User: The target is a PBP-family phospholipid-binding protein from Coriobacteriia.

Target sequence: MDIQMQLEDGYLSERYAKRSDVMDREGWACRRSFPFAVTGIPEGTRALGILYMDWDSIPVCGFPWIHWCAVATPAHADFDGTWEAPDDLSRGCAARIEQGYNSACKSEPEIGVGYVGPCPPDADHGYTLTIFALDEDPQLGEPFWASELVDLAREHALEEVSLTMMASC

Starting minibinder: NIMKEIKAKFQAKVAEKEAEREDGEELSFEELKEVGYSIIRKEAGTDDPVEVEAAFRILMAMIYN

In silico complex, binder last:
Amino acid sequence: MDIQMQLEDGYLSERYAKRSDVMDREGWACRRSFPFAVTGIPEGTRALGILYMDWDSIPVCGFPWIHWCAVATPAHADFDGTWEAPDDLSRGCAARIEQGYNSACKSEPEIGVGYVGPCPPDADHGYTLTIFALDEDPQLGEPFWASELVDLAREHALEEVSLTMMASC
Amino acid sequence: NIMKEIKAKFQAKVAEKEAEREDGEELSFEELKEVGYSIIRKEAGTDDPVEVEAAFRILMAMIYN
């Protein structure tokens, strides 16, 4: 299983990050999620778990930061080996995605569900997108906690892949 | 909640300082620290560098990552 997306020398476009258009932001936070594709999805996959984390936030604040967690289900009977997240999936009226709490949920509840784009304050950070191919639809509800997804993936992930993208300070 | 109040004042002050800049550049992390430390000392009534740094790290967890 592989993640495919357009990066600019390994960097996420500012369209989805710190210096995005003001029309796509709620205050400091970009709400427009980046497009990507998942290929080589194993047979028997009923859902894709999506987790987008900043581990480089630990030196900043002592904690990793959850920028997005979601569960996608296929439009038809199955994924047929592929799935695509369109541009701005997180704010879209897309069927077949359930979104969880991000790390803003306690301090800024109005942006606390769905995608919050990279906004590194001290240096360029690596942001890691992880995809879980789940053998069941977990039906966690919306919103759910990233810990619920991670706990489920421990027993139900057929495959897991990650892609780290850079975002500019 | 004092940390929410500190966050609101911090964001307002950062926006004010960035709006005053002719070069259009954002505040550096050191400039963010200076703003954050000043607001924390005033609002929390502390000059203890350990307490100020701890509160600043919480403030950063709330906004910038």

Model: All structures and binding outcomes here are a model's predictions, not measurements.

User: The first trial is F29→M, in the binder's second helix. What happens?

Model: It underperforms in silico. F29 rests against the target's P121 and D122, whereas with methionine the model cannot place the binder reliably. A flat aromatic ring may suit the proline better than a flexible chain does.

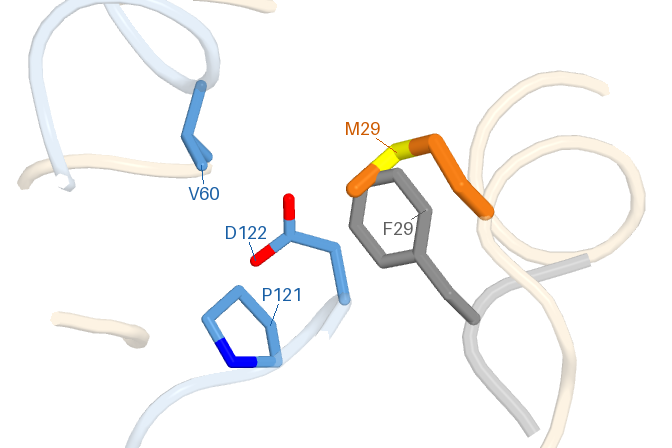
F29→M near target V60, P121 and D122, with the old side chain gray, the new one orange and target residues blue. Dashes in these pictures mark polar contacts in a single prediction; a bond that most other predictions lack is treated as absent in the text.

User: What about F29→P?

Model: The predicted effect is negative. The binder's placement is again uncertain. Proline probably cannot cover target P121 and D122 as phenylalanine does.

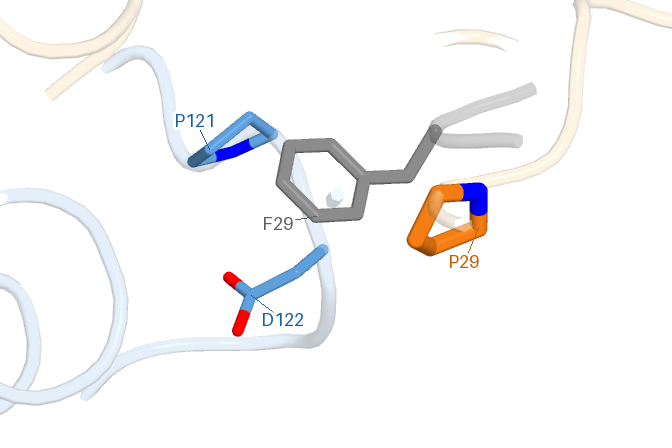
F29→P beside target P121 and D122.

User: And N65→H, at the binder's C-terminus?

Model: That design is less likely to bind, by the model. Asparagine touches target S57 and W65, while its backbone hydrogen-bonds to C119 and Y127. Histidine yields no dependable complex, leaving the cause unclear.

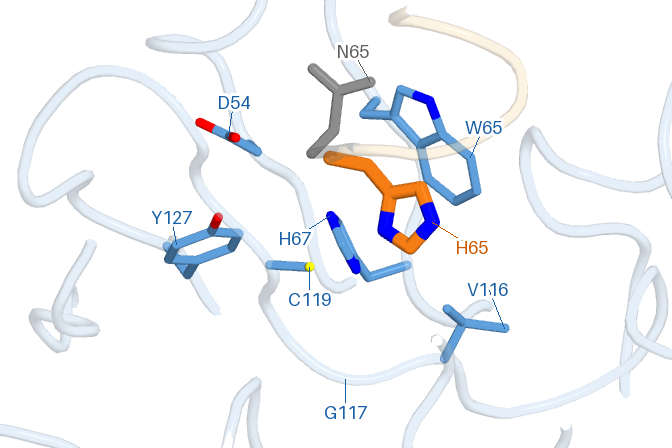
N65→H among target W65, H67, C119 and Y127.

User: How does N65→W compare?

Model: It performs about the same in silico, so the starting sequence remains the working design. Tryptophan keeps both backbone bonds and the contact with target W65, trading S57 for A29, H67, V116 and C119. Binder Q11, V14 and Y64 also reach target W28, yet these additions bring no clear gain.

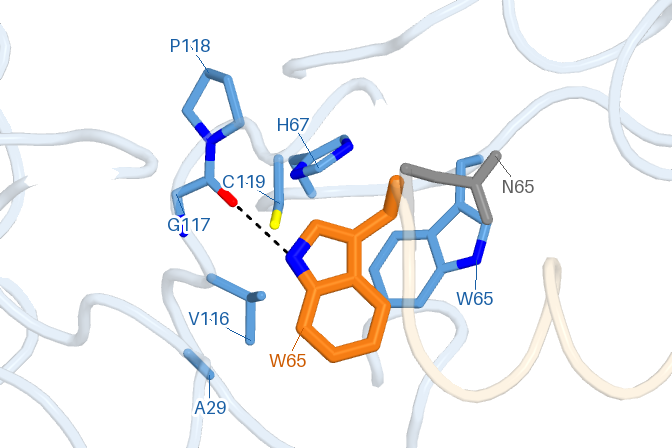
N65→W among target A29, W65, H67 and V116.

User: What does Y64→K do, one residue earlier?

Model: It underperforms in silico. Tyrosine lies against target C119 and P121, but the lysine variant has no trustworthy placement. A charged, flexible chain may be a poor substitute for the ring.

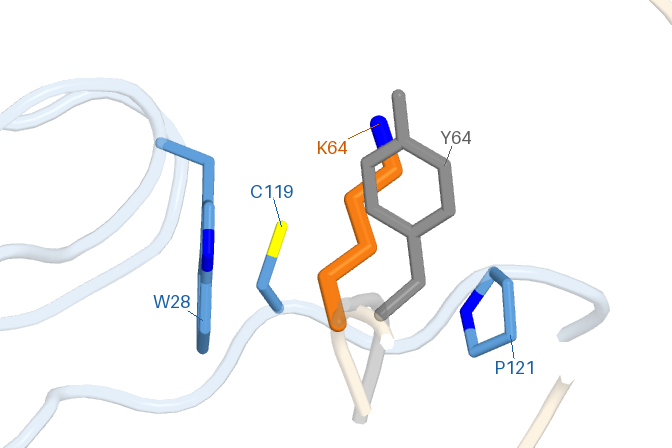
Y64→K near target W28, C119 and P121.

User: And E26→D, in the loop between the binder's first two helices?

Model: The predicted effect is neutral, and the mutation is not kept. Glutamate forms salt bridges with target K18 and R19; the shorter aspartate keeps only R19. Binder K7 also loses its bridge to target E108, suggesting that neither lost pair is decisive.

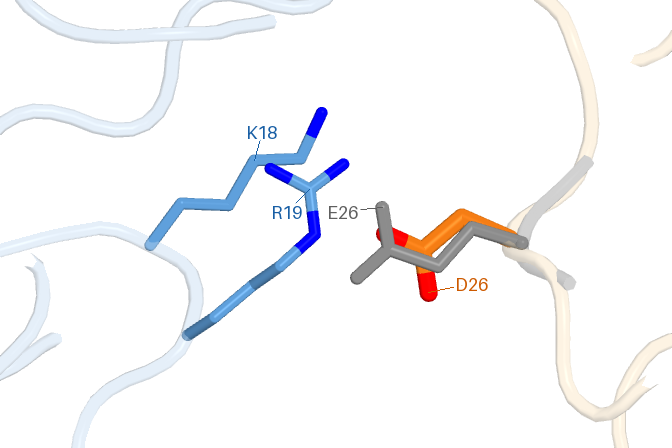
E26→D beside target K18 and R19.

User: What about R57→W, in the third helix?

Model: By the model, binding becomes less likely. Arginine leans on target C61, while tryptophan leaves the complex poorly defined. Its rigid bulk may not fit there.

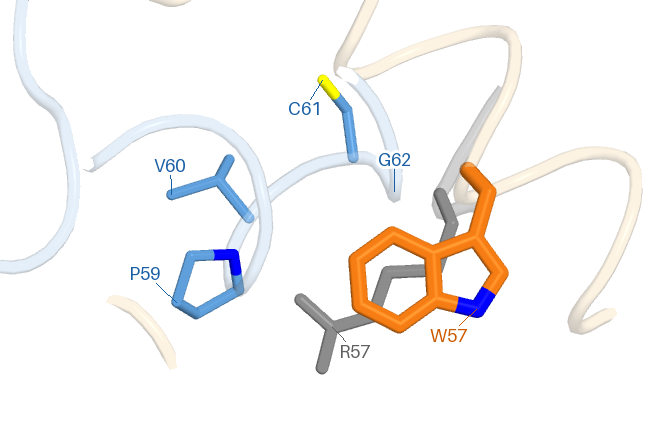
R57→W near target P59, V60 and C61.

User: And A61→V, a turn further along?

Model: This underperforms in silico. Alanine touches target C61, and its backbone hydrogen-bonds to target W65. Valine gives no reliable arrangement, possibly because branching close to the backbone suits this helix poorly.

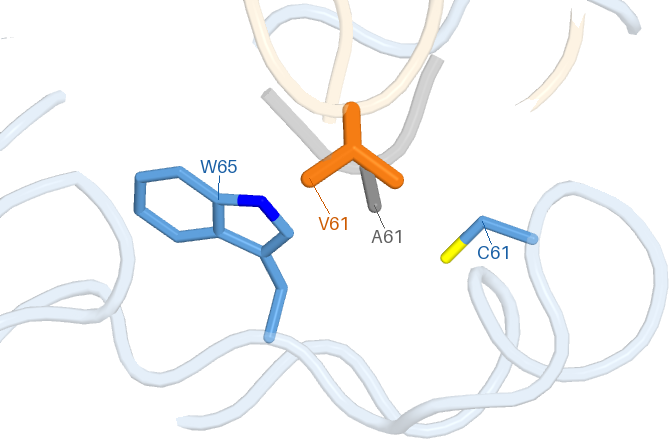
A61→V beside target C61 and W65.

User: What happens with N65→L?

Model: It outperforms the start by a wide margin in silico and becomes the working design. Leucine keeps asparagine's backbone bonds and its contacts with target S57 and W65, adding V60, C61 and P121. Binder F10, Q11 and V14 now meet target W28, although binder E26 loses target K18 and Y64 leaves P121. Leucine seems to fit this largely nonpolar pocket in a way that neither histidine nor tryptophan does.

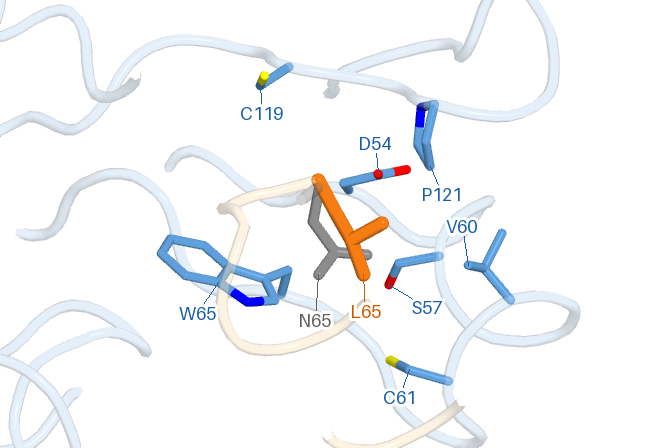
N65→L among target S57, V60, C61, W65 and P121.

User: How does F10→L fare, in the first helix?

Model: The predicted effect is strongly negative. Phenylalanine touches target W28, whereas leucine makes no lasting contact. Binder I63 also loses target P121, and Y64 loses H67 and E108, so the ring may help position the binder's tail.

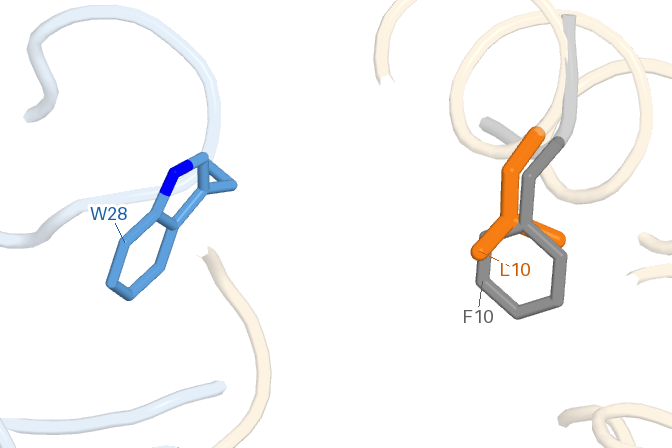
F10→L beside target W28.

User: And L65→S?

Model: It is far less likely to bind, by the model. Serine retains both backbone bonds but packs only against target W65, and binder Y64 loses target H67 and E108. Backbone bonding apparently cannot make up for an underfilled pocket.

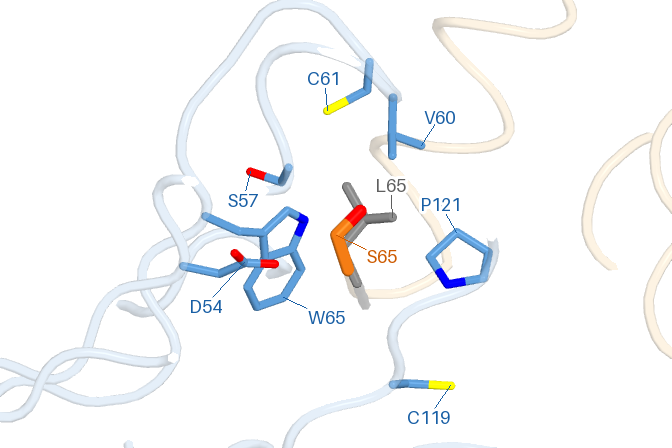
L65→S among target V60, C61, W65 and P121.

User: What about L32→I, in the second helix?

Model: It underperforms badly in silico. Leucine only grazes target P121, and isoleucine has no consistent contact. Binder A61, I63 and Y64 lose target F63, P121 and A29 respectively, though Y64 gains P121. The effect is probably indirect, through altered packing of the binder's helices.

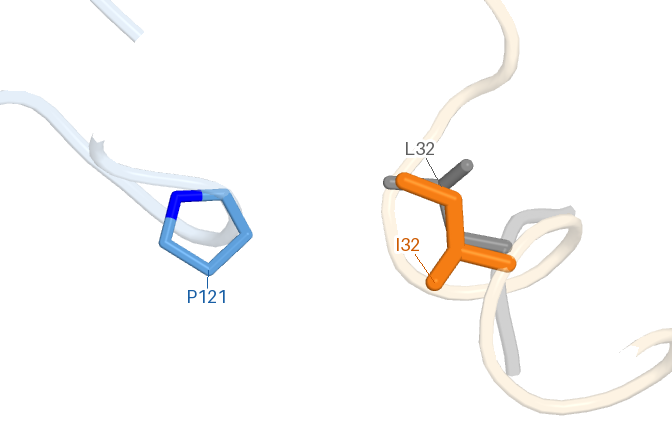
L32→I near target P121.

User: What does A15→E do, in the first helix?

Model: The predicted effect is positive, and it joins N65→L in the working design. Alanine has no regular target contact, while glutamate hydrogen-bonds to target W28, presumably at the indole NH. That bond seems to outweigh binder I63 losing target P121.

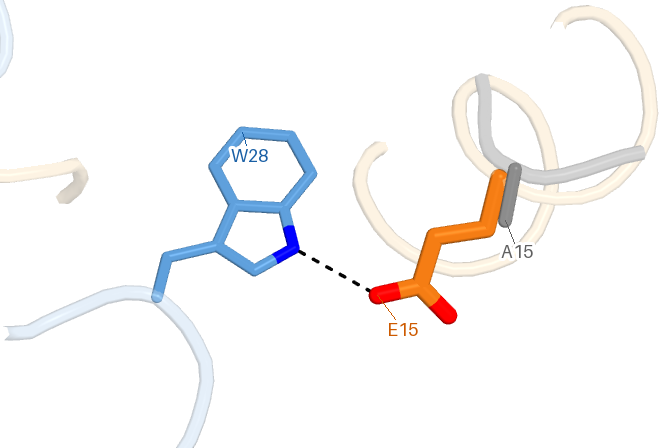
A15→E beside target W28.

User: And Y64→H?

Model: Binding is much less likely, by the model. In the working design, tyrosine contacts target W28, A29, W65, A104, E108, I111 and V116, with hydrogen bonds to E108 and, through its backbone, H67. The smaller histidine keeps only W65. Binder A61 loses target F63, and new bonds from binder R57 to the backbone of target P59 and V60 apparently cannot compensate.

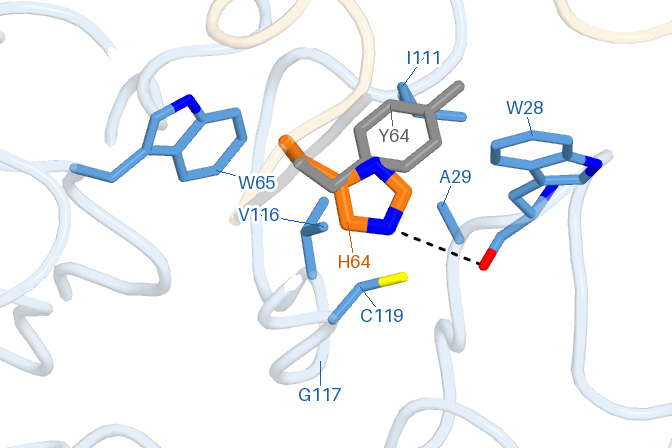
Y64→H among target W28, A29, W65, I111 and V116.

User: How about A61→E?

Model: It comes out about level in silico and is not carried forward. Glutamate keeps target C61 and the backbone bond to W65 but loses F63, while binder K4 gains a hydrogen bond to the backbone of target S107. Since a longer side chain is tolerated, valine's problem may be shape, though that trial uses an earlier design.

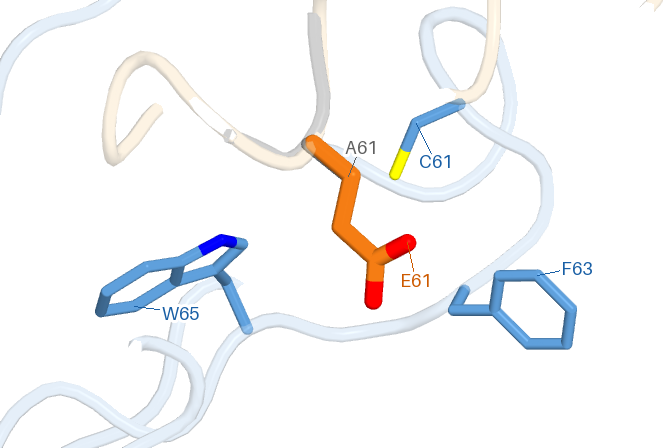
A61→E near target C61, F63 and W65.

User: What happens with Y64→Q?

Model: The predicted effect is large and negative. Glutamine retains target A29, W65 and V116 but loses tyrosine's other contacts, including both hydrogen bonds. Binder M62 gains a backbone bond to target S107, while A61 loses F63. A slim amide probably cannot fill the ring's space.

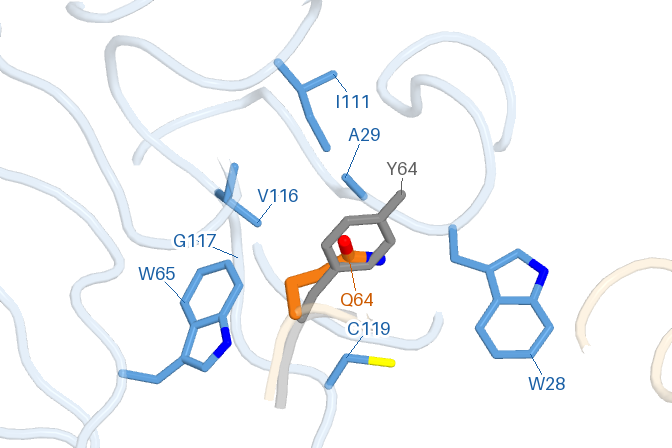
Y64→Q among target W28, A29, W65 and V116.

User: And Y64→D?

Model: In silico, it underperforms severely. Aspartate likewise keeps only target A29, W65 and V116, and its charge may be unwelcome near E108. Binder R57, M60 and A61 lose target C61, P121 and F63 respectively, although binder E26 regains its bridge to K18.

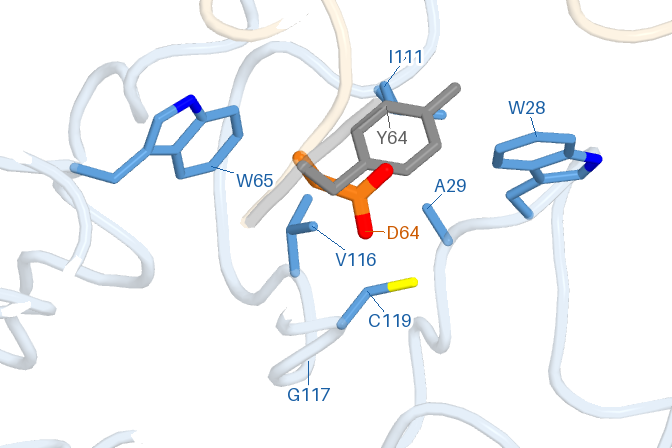
Y64→D among target W28, A29, W65 and V116.

User: Which design is best overall?

Model: The one carrying N65→L and A15→E. By the model, it is far more likely to bind than the start, and its interface is predicted with confidence.

Final sequence: NIMKEIKAKFQAKVEEKEAEREDGEELSFEELKEVGYSIIRKEAGTDDPVEVEAAFRILMAMIYL

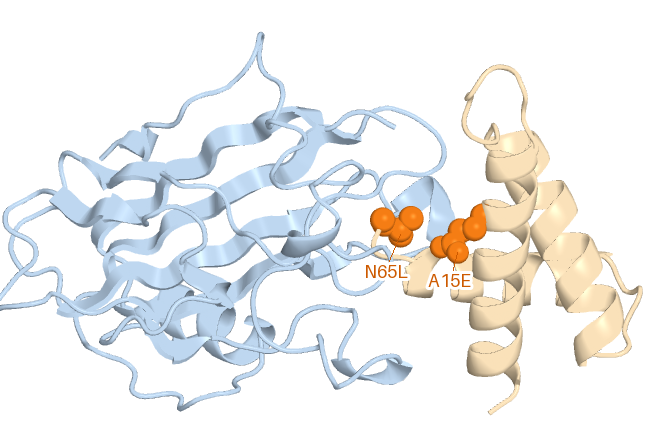
The final complex, with the target pale blue, the binder pale orange and the side chains changed from the start as orange spheres.

User: What does this target want from a binder?

Model: The predictions favor an interface anchored by the binder's last two residues. Position 65 does best with leucine, which fills the space between target V60, C61, W65 and P121 while its backbone bonds to C119 and Y127. Position 64 favors tyrosine, combining broad ring packing with a hydrogen bond to target E108.

Target W28 offers another anchor, favoring an aromatic ring at binder position 10 and a hydrogen-bond acceptor such as glutamate at 15. The predictions also favor keeping binder F29 against target P121 and D122, R57 against target C61, and L32 as a likely structural support. Aspartate at binder position 26 and glutamate at 61 are tolerated without benefit.

They argue against replacing the binder's rings at 10, 29 or 64, against polar side chains at 65, and against tryptophan at 57. Beta-branched residues at the helical positions 32 and 61 also look best avoided, even when the swap seems conservative.